# Nanobody mutations at the interface with a HigA family antitoxin

The target was the HigA family addiction module antitoxin from Hyphomicrobiales.

Target sequence: MRTVTHPGKMLKYEFLDELGISARELARSMNVPPNRVTTLLNGTRGMTADTAIRLEKVLGVSAEFWMRLQDAHDLSRAQNENDYTGLARRKELECA

Starting nanobody (VHH) sequence: QVQLQESGGGLVQAGGSLRLSCAASGSPFTLIIMDWDRQAPGKQRELVATITIDDYPTYADSVKGRFTISRDNAKNTVYLQMNSLKPEDTAVYYCNAWILLGGRLAGKYWGQGTQVTVSS

Modelled complex:
């Protein structure tokens, strides 16, 4: 199973590098500390709703886009790192 | 400008199969997130399947194990293989995508839909 690319990596390689915007410049525009951006870009900090909304305002890329990537990353990583095959559907929710 | 065009819909007997295609065309672009949605008459549109640029698929519970989403990057086309079709799968199926245009804003684009009718 492949882990989905972290949204911070998407932001770095597909947006910031292409636009020539540094992490420090982006942090200033977002009114956040620089390390909040740098840790997002290197994939150690998750994309939060607050960050996604700030990116929408600053870069014009929908917060929905960022949050969908974060959800896909988290789900794929969890499925890749853990075994859920021993869990069963509750009897009350089984299809007849 | 980018256009999405669905194809492959039609009439099929219950238990049958169809393969839907969604072809993207226009200026150079990258498909990041592709969804198949469906809408039955009088019902709200619902998400059926999603695939990301990293080929990670997800499915609605109602289609899991029966439908498979895939993509062909060389053709800029996303597919929905629908097996073991049921009358309740009858709907207009829409593709939509988040698309990157050369480091610009990711835009969300929709196709016009393709009708799938499953008879009992």

All structures and binding effects described here came from computation, not from measurement.

## CDR2 at the target's N-terminus and CDR3 on its helices

Trial 1 introduced Asp35Ile in CDR1, Tyr56Val in CDR2, and Gly103Asp and Leu105Glu in CDR3 (numbered sequentially along each chain). Predicted affinity decreased sharply, and no reliable complex emerged. Asp35 had formed a salt bridge with target Arg68, Tyr56 had rested on target Met1, Val4 and Ser76, and Leu105 had met target Val61. Losing the bridge, shrinking the aromatic side chain and placing an acid near target Glu14 and Glu18 could each have contributed.

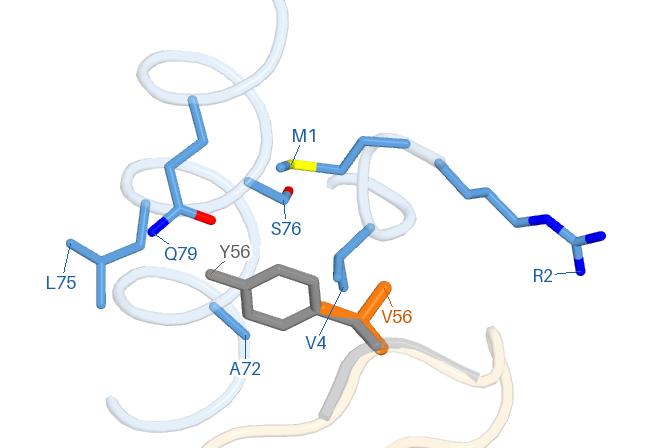
Tyr56Val, overlaid on the starting pose near target Met1, Val4, Ser76 and Gln79, with the old side chain gray, the new one orange and target residues blue. Each close-up shows one of several predicted models, with close polar atoms joined by dashes; a bond that most other predictions lack is treated as absent in the text.

Trial 2 combined Asp54Glu, Tyr56Phe, Trp98Phe and Ala106Val. The set was predicted to be advantageous and became the current lead. Glu54 preserved the hydrogen bonds to target Thr5. Phe56 gave up a hydrogen bond to target Gln79 but packed more broadly, adding target Ala72, Leu75 and Gln79. In CDR3, Phe98 left target Ser62 while staying against Glu64 and Phe65, and Val106 reached target Phe15, Val61 and Phe65, where alanine had made no lasting contact. Better hydrophobic coverage was a plausible cause, although no mutation was isolated.

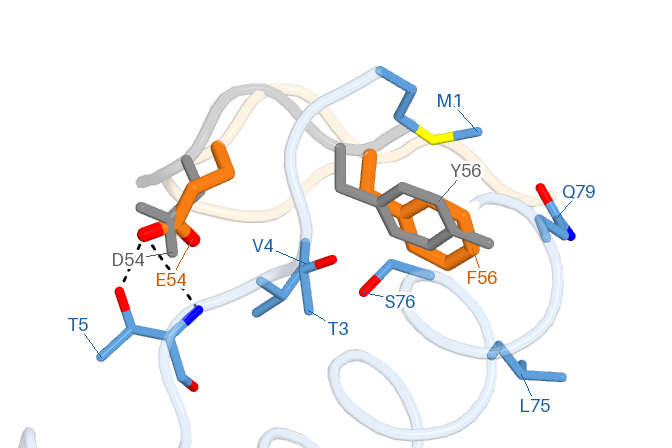
Tyr56Phe and Asp54Glu beside target Met1, Val4, Thr5, Leu75, Ser76 and Gln79.

With Phe56Asn, Phe98Trp, Leu100Arg and Gly103Ala, the trial 3 variant was expected to be a much weaker binder. Its position on the target was uncertain. Asparagine replaced a ring lying on a largely nonpolar patch, and arginine replaced a leucine nestled against target Glu14 and Phe15. These were likelier causes than Trp98, which the starting design had accommodated.

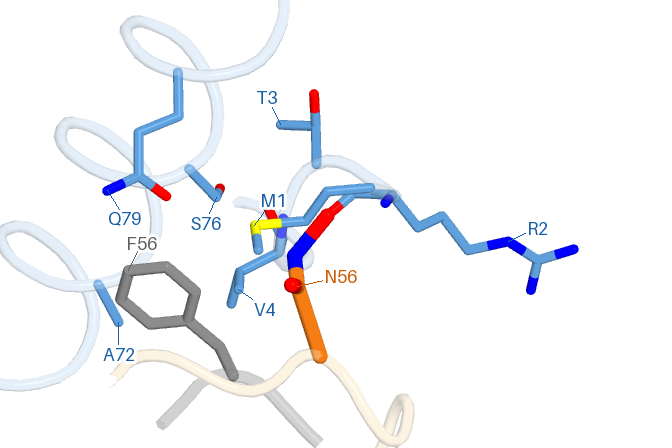
Phe56Asn with target Met1, Val4, Ala72, Ser76 and Gln79.

Trial 4 paired Phe98Met with Val106Leu in CDR3 and was predicted to be severely damaging. No dependable binding geometry was found. Both original residues had touched target Phe65, and both replacements were still hydrophobic. This suggested that shape mattered: the flat ring at 98, the compact branched side chain at 106, or both.

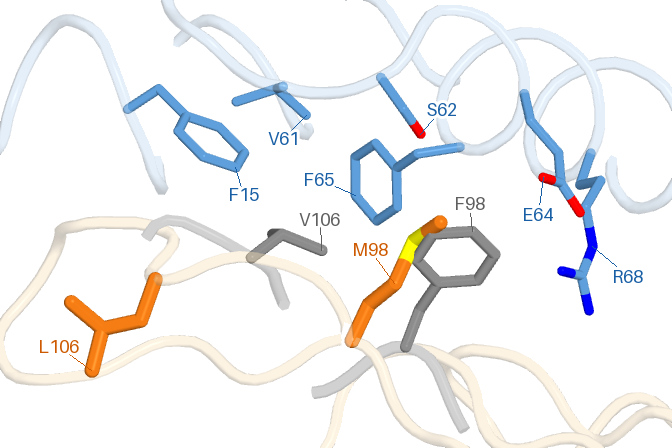
Phe98Met and Val106Leu among target Phe15, Val61, Glu64 and Phe65.

## The surface around target Arg68

Trial 5 made the single CDR2 mutation Thr52Tyr. Predicted affinity increased, and the variant became the current lead. Threonine had only grazed target Val4 and Ala72, whereas tyrosine lay against both and also reached target Arg68. The gain belonged to this mutation alone, probably because the larger ring filled space that threonine had left open.

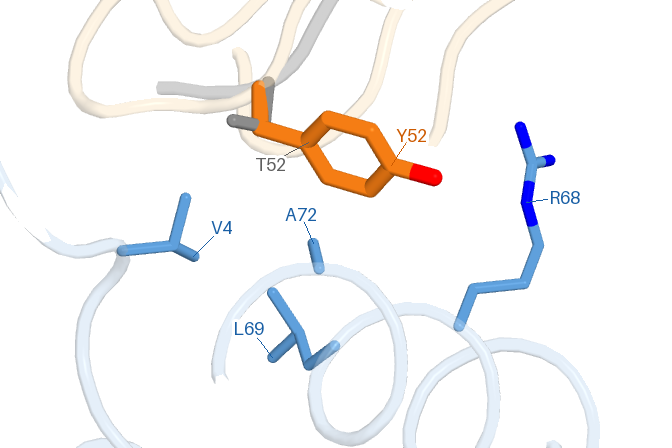
Thr52Tyr with target Val4, Arg68, Leu69 and Ala72.

Lys108Arg, tested alone in trial 6, was predicted to be tolerated, with essentially no change, and the current lead kept its lysine. Either side chain at this CDR3 position formed a salt bridge with target Glu64 while sitting near the like charge of target Arg68. The balance of attraction and repulsion was apparently preserved.

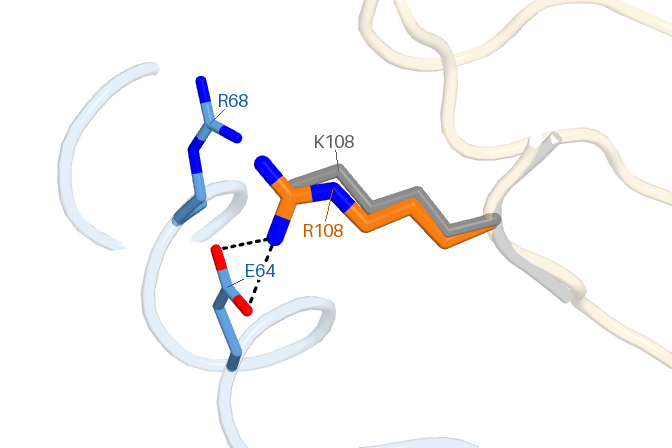
Lys108Arg beside target Glu64 and Arg68.

Trial 7 brought together Tyr52Leu, Phe98Arg, Leu105Tyr and Lys108Ala, and predicted affinity decreased steeply. The nanobody could not be placed reliably. The mutations removed the ring at 52 and the lysine that paired with target Glu64, put a charge where Phe98 had met target Phe65, and enlarged a leucine lying on target Phe15, Val61 and Phe65. Their separate costs could not be resolved.

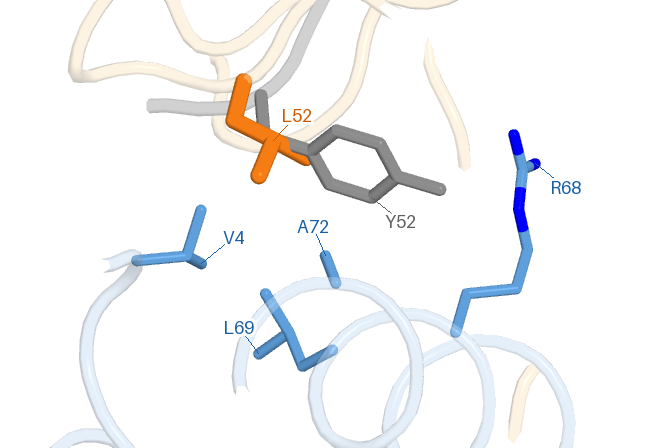
Tyr52Leu, superimposed on the current lead's pose, with target Val4, Arg68, Leu69 and Ala72.

In trial 8, Ile33Tyr, Asp35Ile, Tyr52Leu and Phe98Asn were predicted to be highly damaging. No convincing complex resulted. Ile33, Asp35 and Tyr52 had all contacted target Arg68, and Ile33 and Phe98 had both contacted target Phe65. The set probably deprived the arginine of its countercharge while disturbing the nonpolar fit beside it.

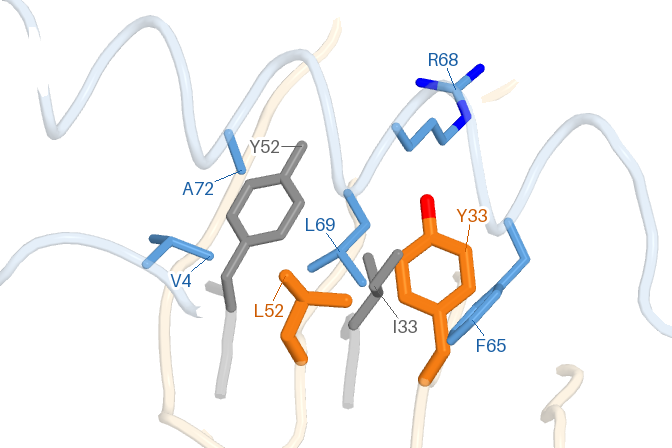
Ile33Tyr and Tyr52Leu near target Val4, Phe65, Arg68, Leu69 and Ala72.

## The patches around target Val4 and Phe65

Trial 9 carried Glu54Tyr, Phe56Leu, Leu100Pro and Lys108Arg. The variant was expected to be a far weaker binder, and its binding mode was unresolved. Tyrosine replaced the glutamate that had hydrogen-bonded to target Thr5, leucine offered less surface than Phe56, and proline may have distorted CDR3 beside target Glu14 and Phe15. Lys108Arg, neutral by itself, was the least likely cause.

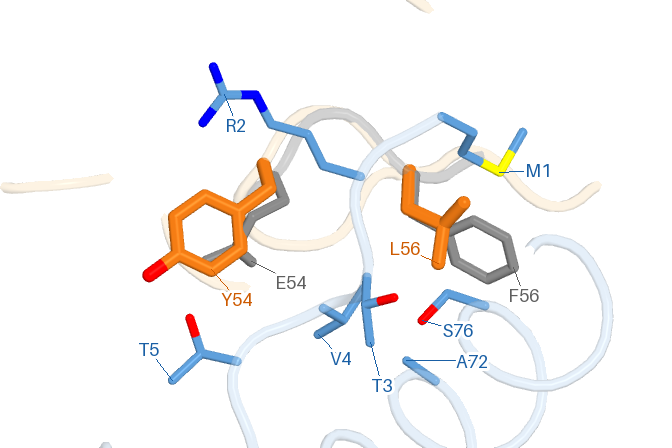
Phe56Leu and Glu54Tyr, overlaid on the current lead's pose, with target Met1, Arg2, Val4, Thr5 and Ser76.

Ile33Val, Phe56Met, Leu100Phe and Leu105Val, in trial 10, produced a large decrease in predicted affinity. Val33 no longer reached target Arg68, Met56 lost target Met1, Leu75 and Gln79, and Val105 lost target Phe65, while Phe100 kept the partners of leucine. Elsewhere, Ile32 separated from target Met10, and Glu54 lost its contact with target Arg2 and its hydrogen bond to the target Thr5 backbone. Individually conservative mutations thus appeared to loosen the interface well beyond their own sites.

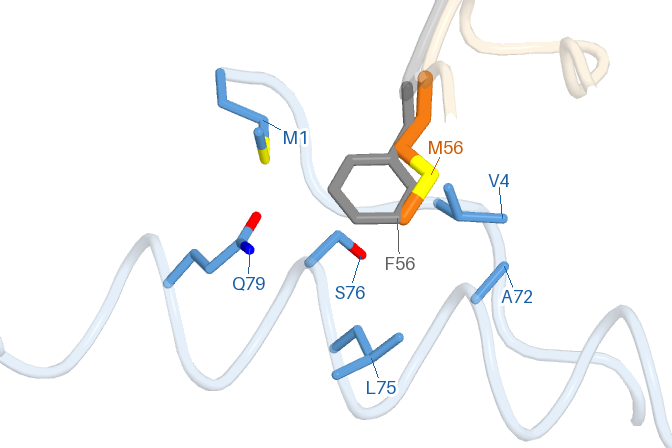
Phe56Met with target Met1, Val4, Ala72, Leu75, Ser76 and Gln79.

Trial 11 tested Ile32Trp, Phe56His, Pro57Met and Arg104Phe, a set predicted to be strongly damaging. It gave no trustworthy bound structure. Ile32 in CDR1 had fitted against target Met10, Phe65 and Leu69, where tryptophan may have been too bulky, and histidine brought polarity to the patch covered by Phe56. Pro57 and Arg104 had made little or no target contact, though effects on loop shape remained possible.

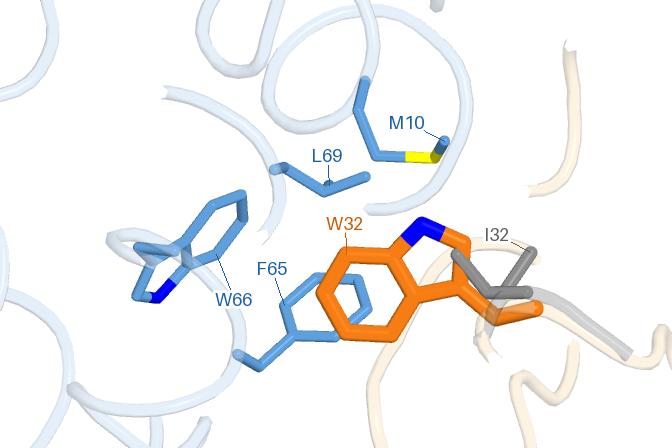
Ile32Trp, placed on the current lead's pose, among target Met10, Phe65, Trp66 and Leu69.

## CDR3 and the target helix from Glu14 to Leu19

The trial 12 variant, with Tyr52Leu, Leu100Phe, Gly103Ser and Leu105Arg, was expected to be a weaker binder. Leu52 kept target Ala72 but lost Val4 and Arg68. Arg105 merely brushed target Phe15, where leucine had covered target Phe15, Val61 and Phe65. Phe100 retained the same partners, and new contacts of Ser103 with target Glu18 and Arg104 with target Leu19 apparently did not offset the lost packing.

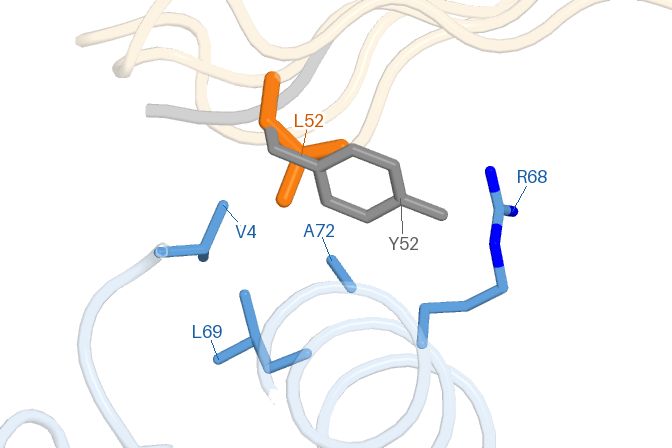
Tyr52Leu beside target Val4, Arg68, Leu69 and Ala72.

Trial 13 introduced Ile99Ala and Gly102Arg in CDR3. Predicted affinity increased, and both entered the current lead. Neither position made lasting contact with the target before or after, and packing was actually lost between Glu54 and target Thr5 and between Leu100 and target Phe15. These contacts did not explain the gain. A change in loop conformation or longer-range attraction to the acidic target helix was conceivable.

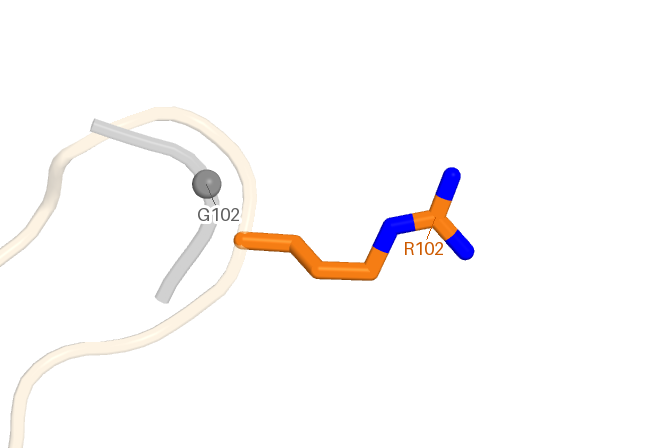
Gly102Arg, with no target residue near enough to be drawn.

Trial 14 combined Ile32Val, Thr58Val, Arg104Lys and Lys108Tyr and was predicted to be damaging. In the current lead, Arg104 now hydrogen-bonded to the backbone of target Glu14, formed a salt bridge with target Glu18 and lay along target Phe15 and Leu19. Lysine retained only the Leu19 contact, suggesting that charge alone could not replace the guanidinium group. Tyr108 also lost the salt bridge to target Glu64, and Val32 lost target Met10, so the cost could not be assigned to one site. Val58 stayed peripheral, and Leu100 regained target Phe15.

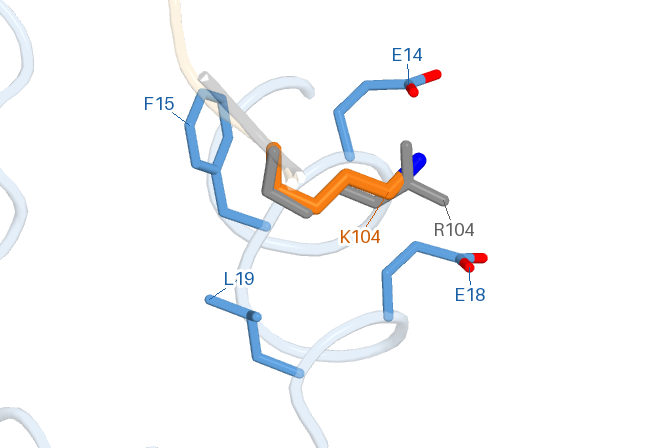
Arg104Lys with target Glu14, Phe15, Glu18 and Leu19.

## Target Glu64, Phe65 and the flanking contacts

In trial 15, Ile33Val, Asp35Glu, Ile53Leu and Phe98Ile greatly decreased predicted affinity. The bound arrangement could not be established. Glutamate kept the charge of Asp35, but its extra length may have misaligned the salt bridge to target Arg68. Val33 and Ile98 offered less surface to target Phe65. Ile53 had made a backbone hydrogen bond with target Arg2, which leucine could in principle have kept.

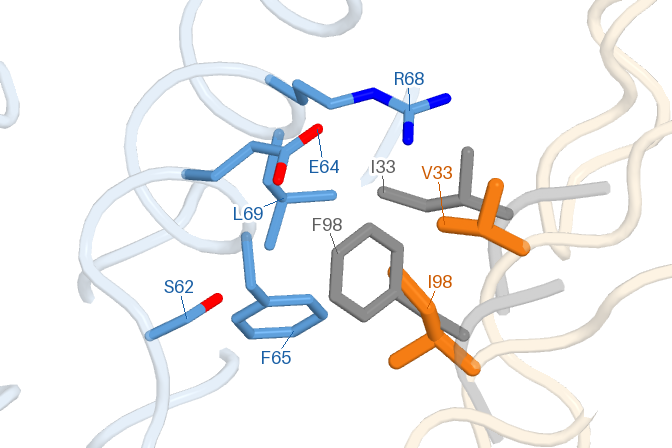
Phe98Ile and Ile33Val near target Ser62, Glu64, Phe65, Arg68 and Leu69.

Trial 16 comprised Pro28Gly, Gly103Ser, Leu105Ser and Lys108Arg. This variant was expected to be a stronger binder and became the current lead. Position 28 in CDR1 stayed clear of the target, and Leu105 had by then lost its steady contacts, so serine sacrificed no packing. Ser103 skimmed target Leu19, and Arg108 kept the bridge to target Glu64. Meanwhile, Leu100 recovered target Phe15 and Arg104 gained a salt bridge with target Glu14, suggesting an indirect benefit from a better-seated CDR3.

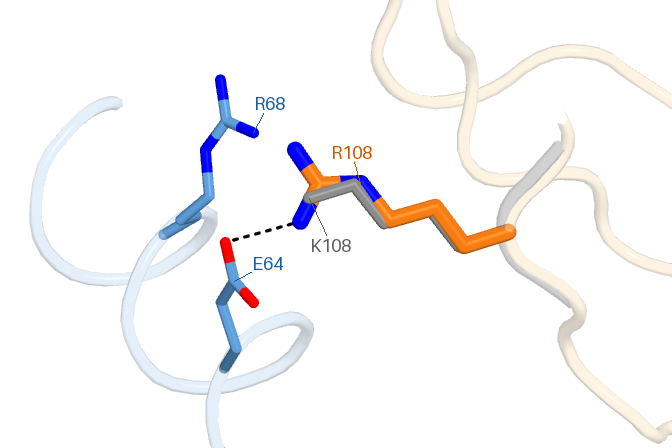
Lys108Arg with target Glu64 and Arg68.

Phe56Leu and Phe98Tyr, paired in trial 17, were predicted to be damaging. Leu56 held target Met1 and Val4 but lost Leu75, Ser76 and Gln79, and the salt bridge from framework Asp61 to target Arg89 disappeared. Tyr98 stayed against target Phe65 and hydrogen-bonded to target Glu64. The reduced coverage at 56 seemed the likelier cause, although the two mutations were not separated.

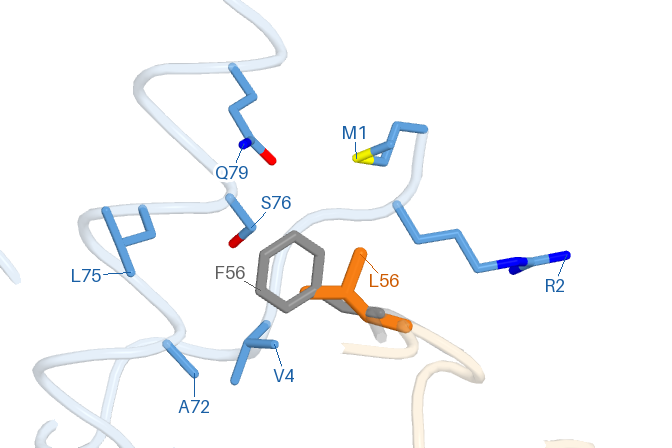
Phe56Leu among target Met1, Val4, Leu75, Ser76 and Gln79.

## The interface as a whole

The best design was that of trial 16, with a predicted affinity far above that of the start. It carried Pro28Gly, Thr52Tyr, Asp54Glu, Tyr56Phe, Trp98Phe, Ile99Ala, Gly102Arg, Gly103Ser, Leu105Ser, Ala106Val and Lys108Arg.

Final sequence: QVQLQESGGGLVQAGGSLRLSCAASGSGFTLIIMDWDRQAPGKQRELVATIYIEDFPTYADSVKGRFTISRDNAKNTVYLQMNSLKPEDTAVYYCNAFALLRSRSVGRYWGQGTQVTVSS

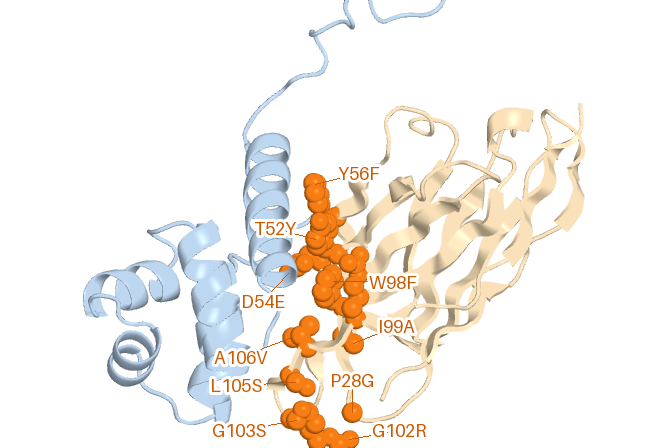
The final complex, with the target pale blue, the nanobody pale orange and side chains that differ from the start as orange spheres.

The predictions favored aromatic side chains in CDR2: Tyr52 against target Val4 and Ala72, the only gain traced to a single mutation, and Phe56 spanning the target's N-terminus and its helix at Leu75 to Gln79. Around target Phe65 they favored a closely fitted nonpolar cluster of Ile32, Ile33, Phe98 and Val106, with Leu100 on nearby target Phe15.

The preferred polar groups complemented their partners: Asp35 and Thr50 at target Arg68, Glu54 at target Thr5, Asp61 at target Arg89, Arg104 along target Glu14 and Glu18, and lysine or arginine at 108 for target Glu64.

The evidence on what to avoid came from combined mutations and was less specific. The predictions disfavored sets that removed the rings at 52, 56 or 98, resized Ile32 or Ile33, replaced Asp35, Leu100 or Arg104, or took away the positive charge at 108. They favored keeping the shape and reach of these side chains as well as their charge or hydrophobicity.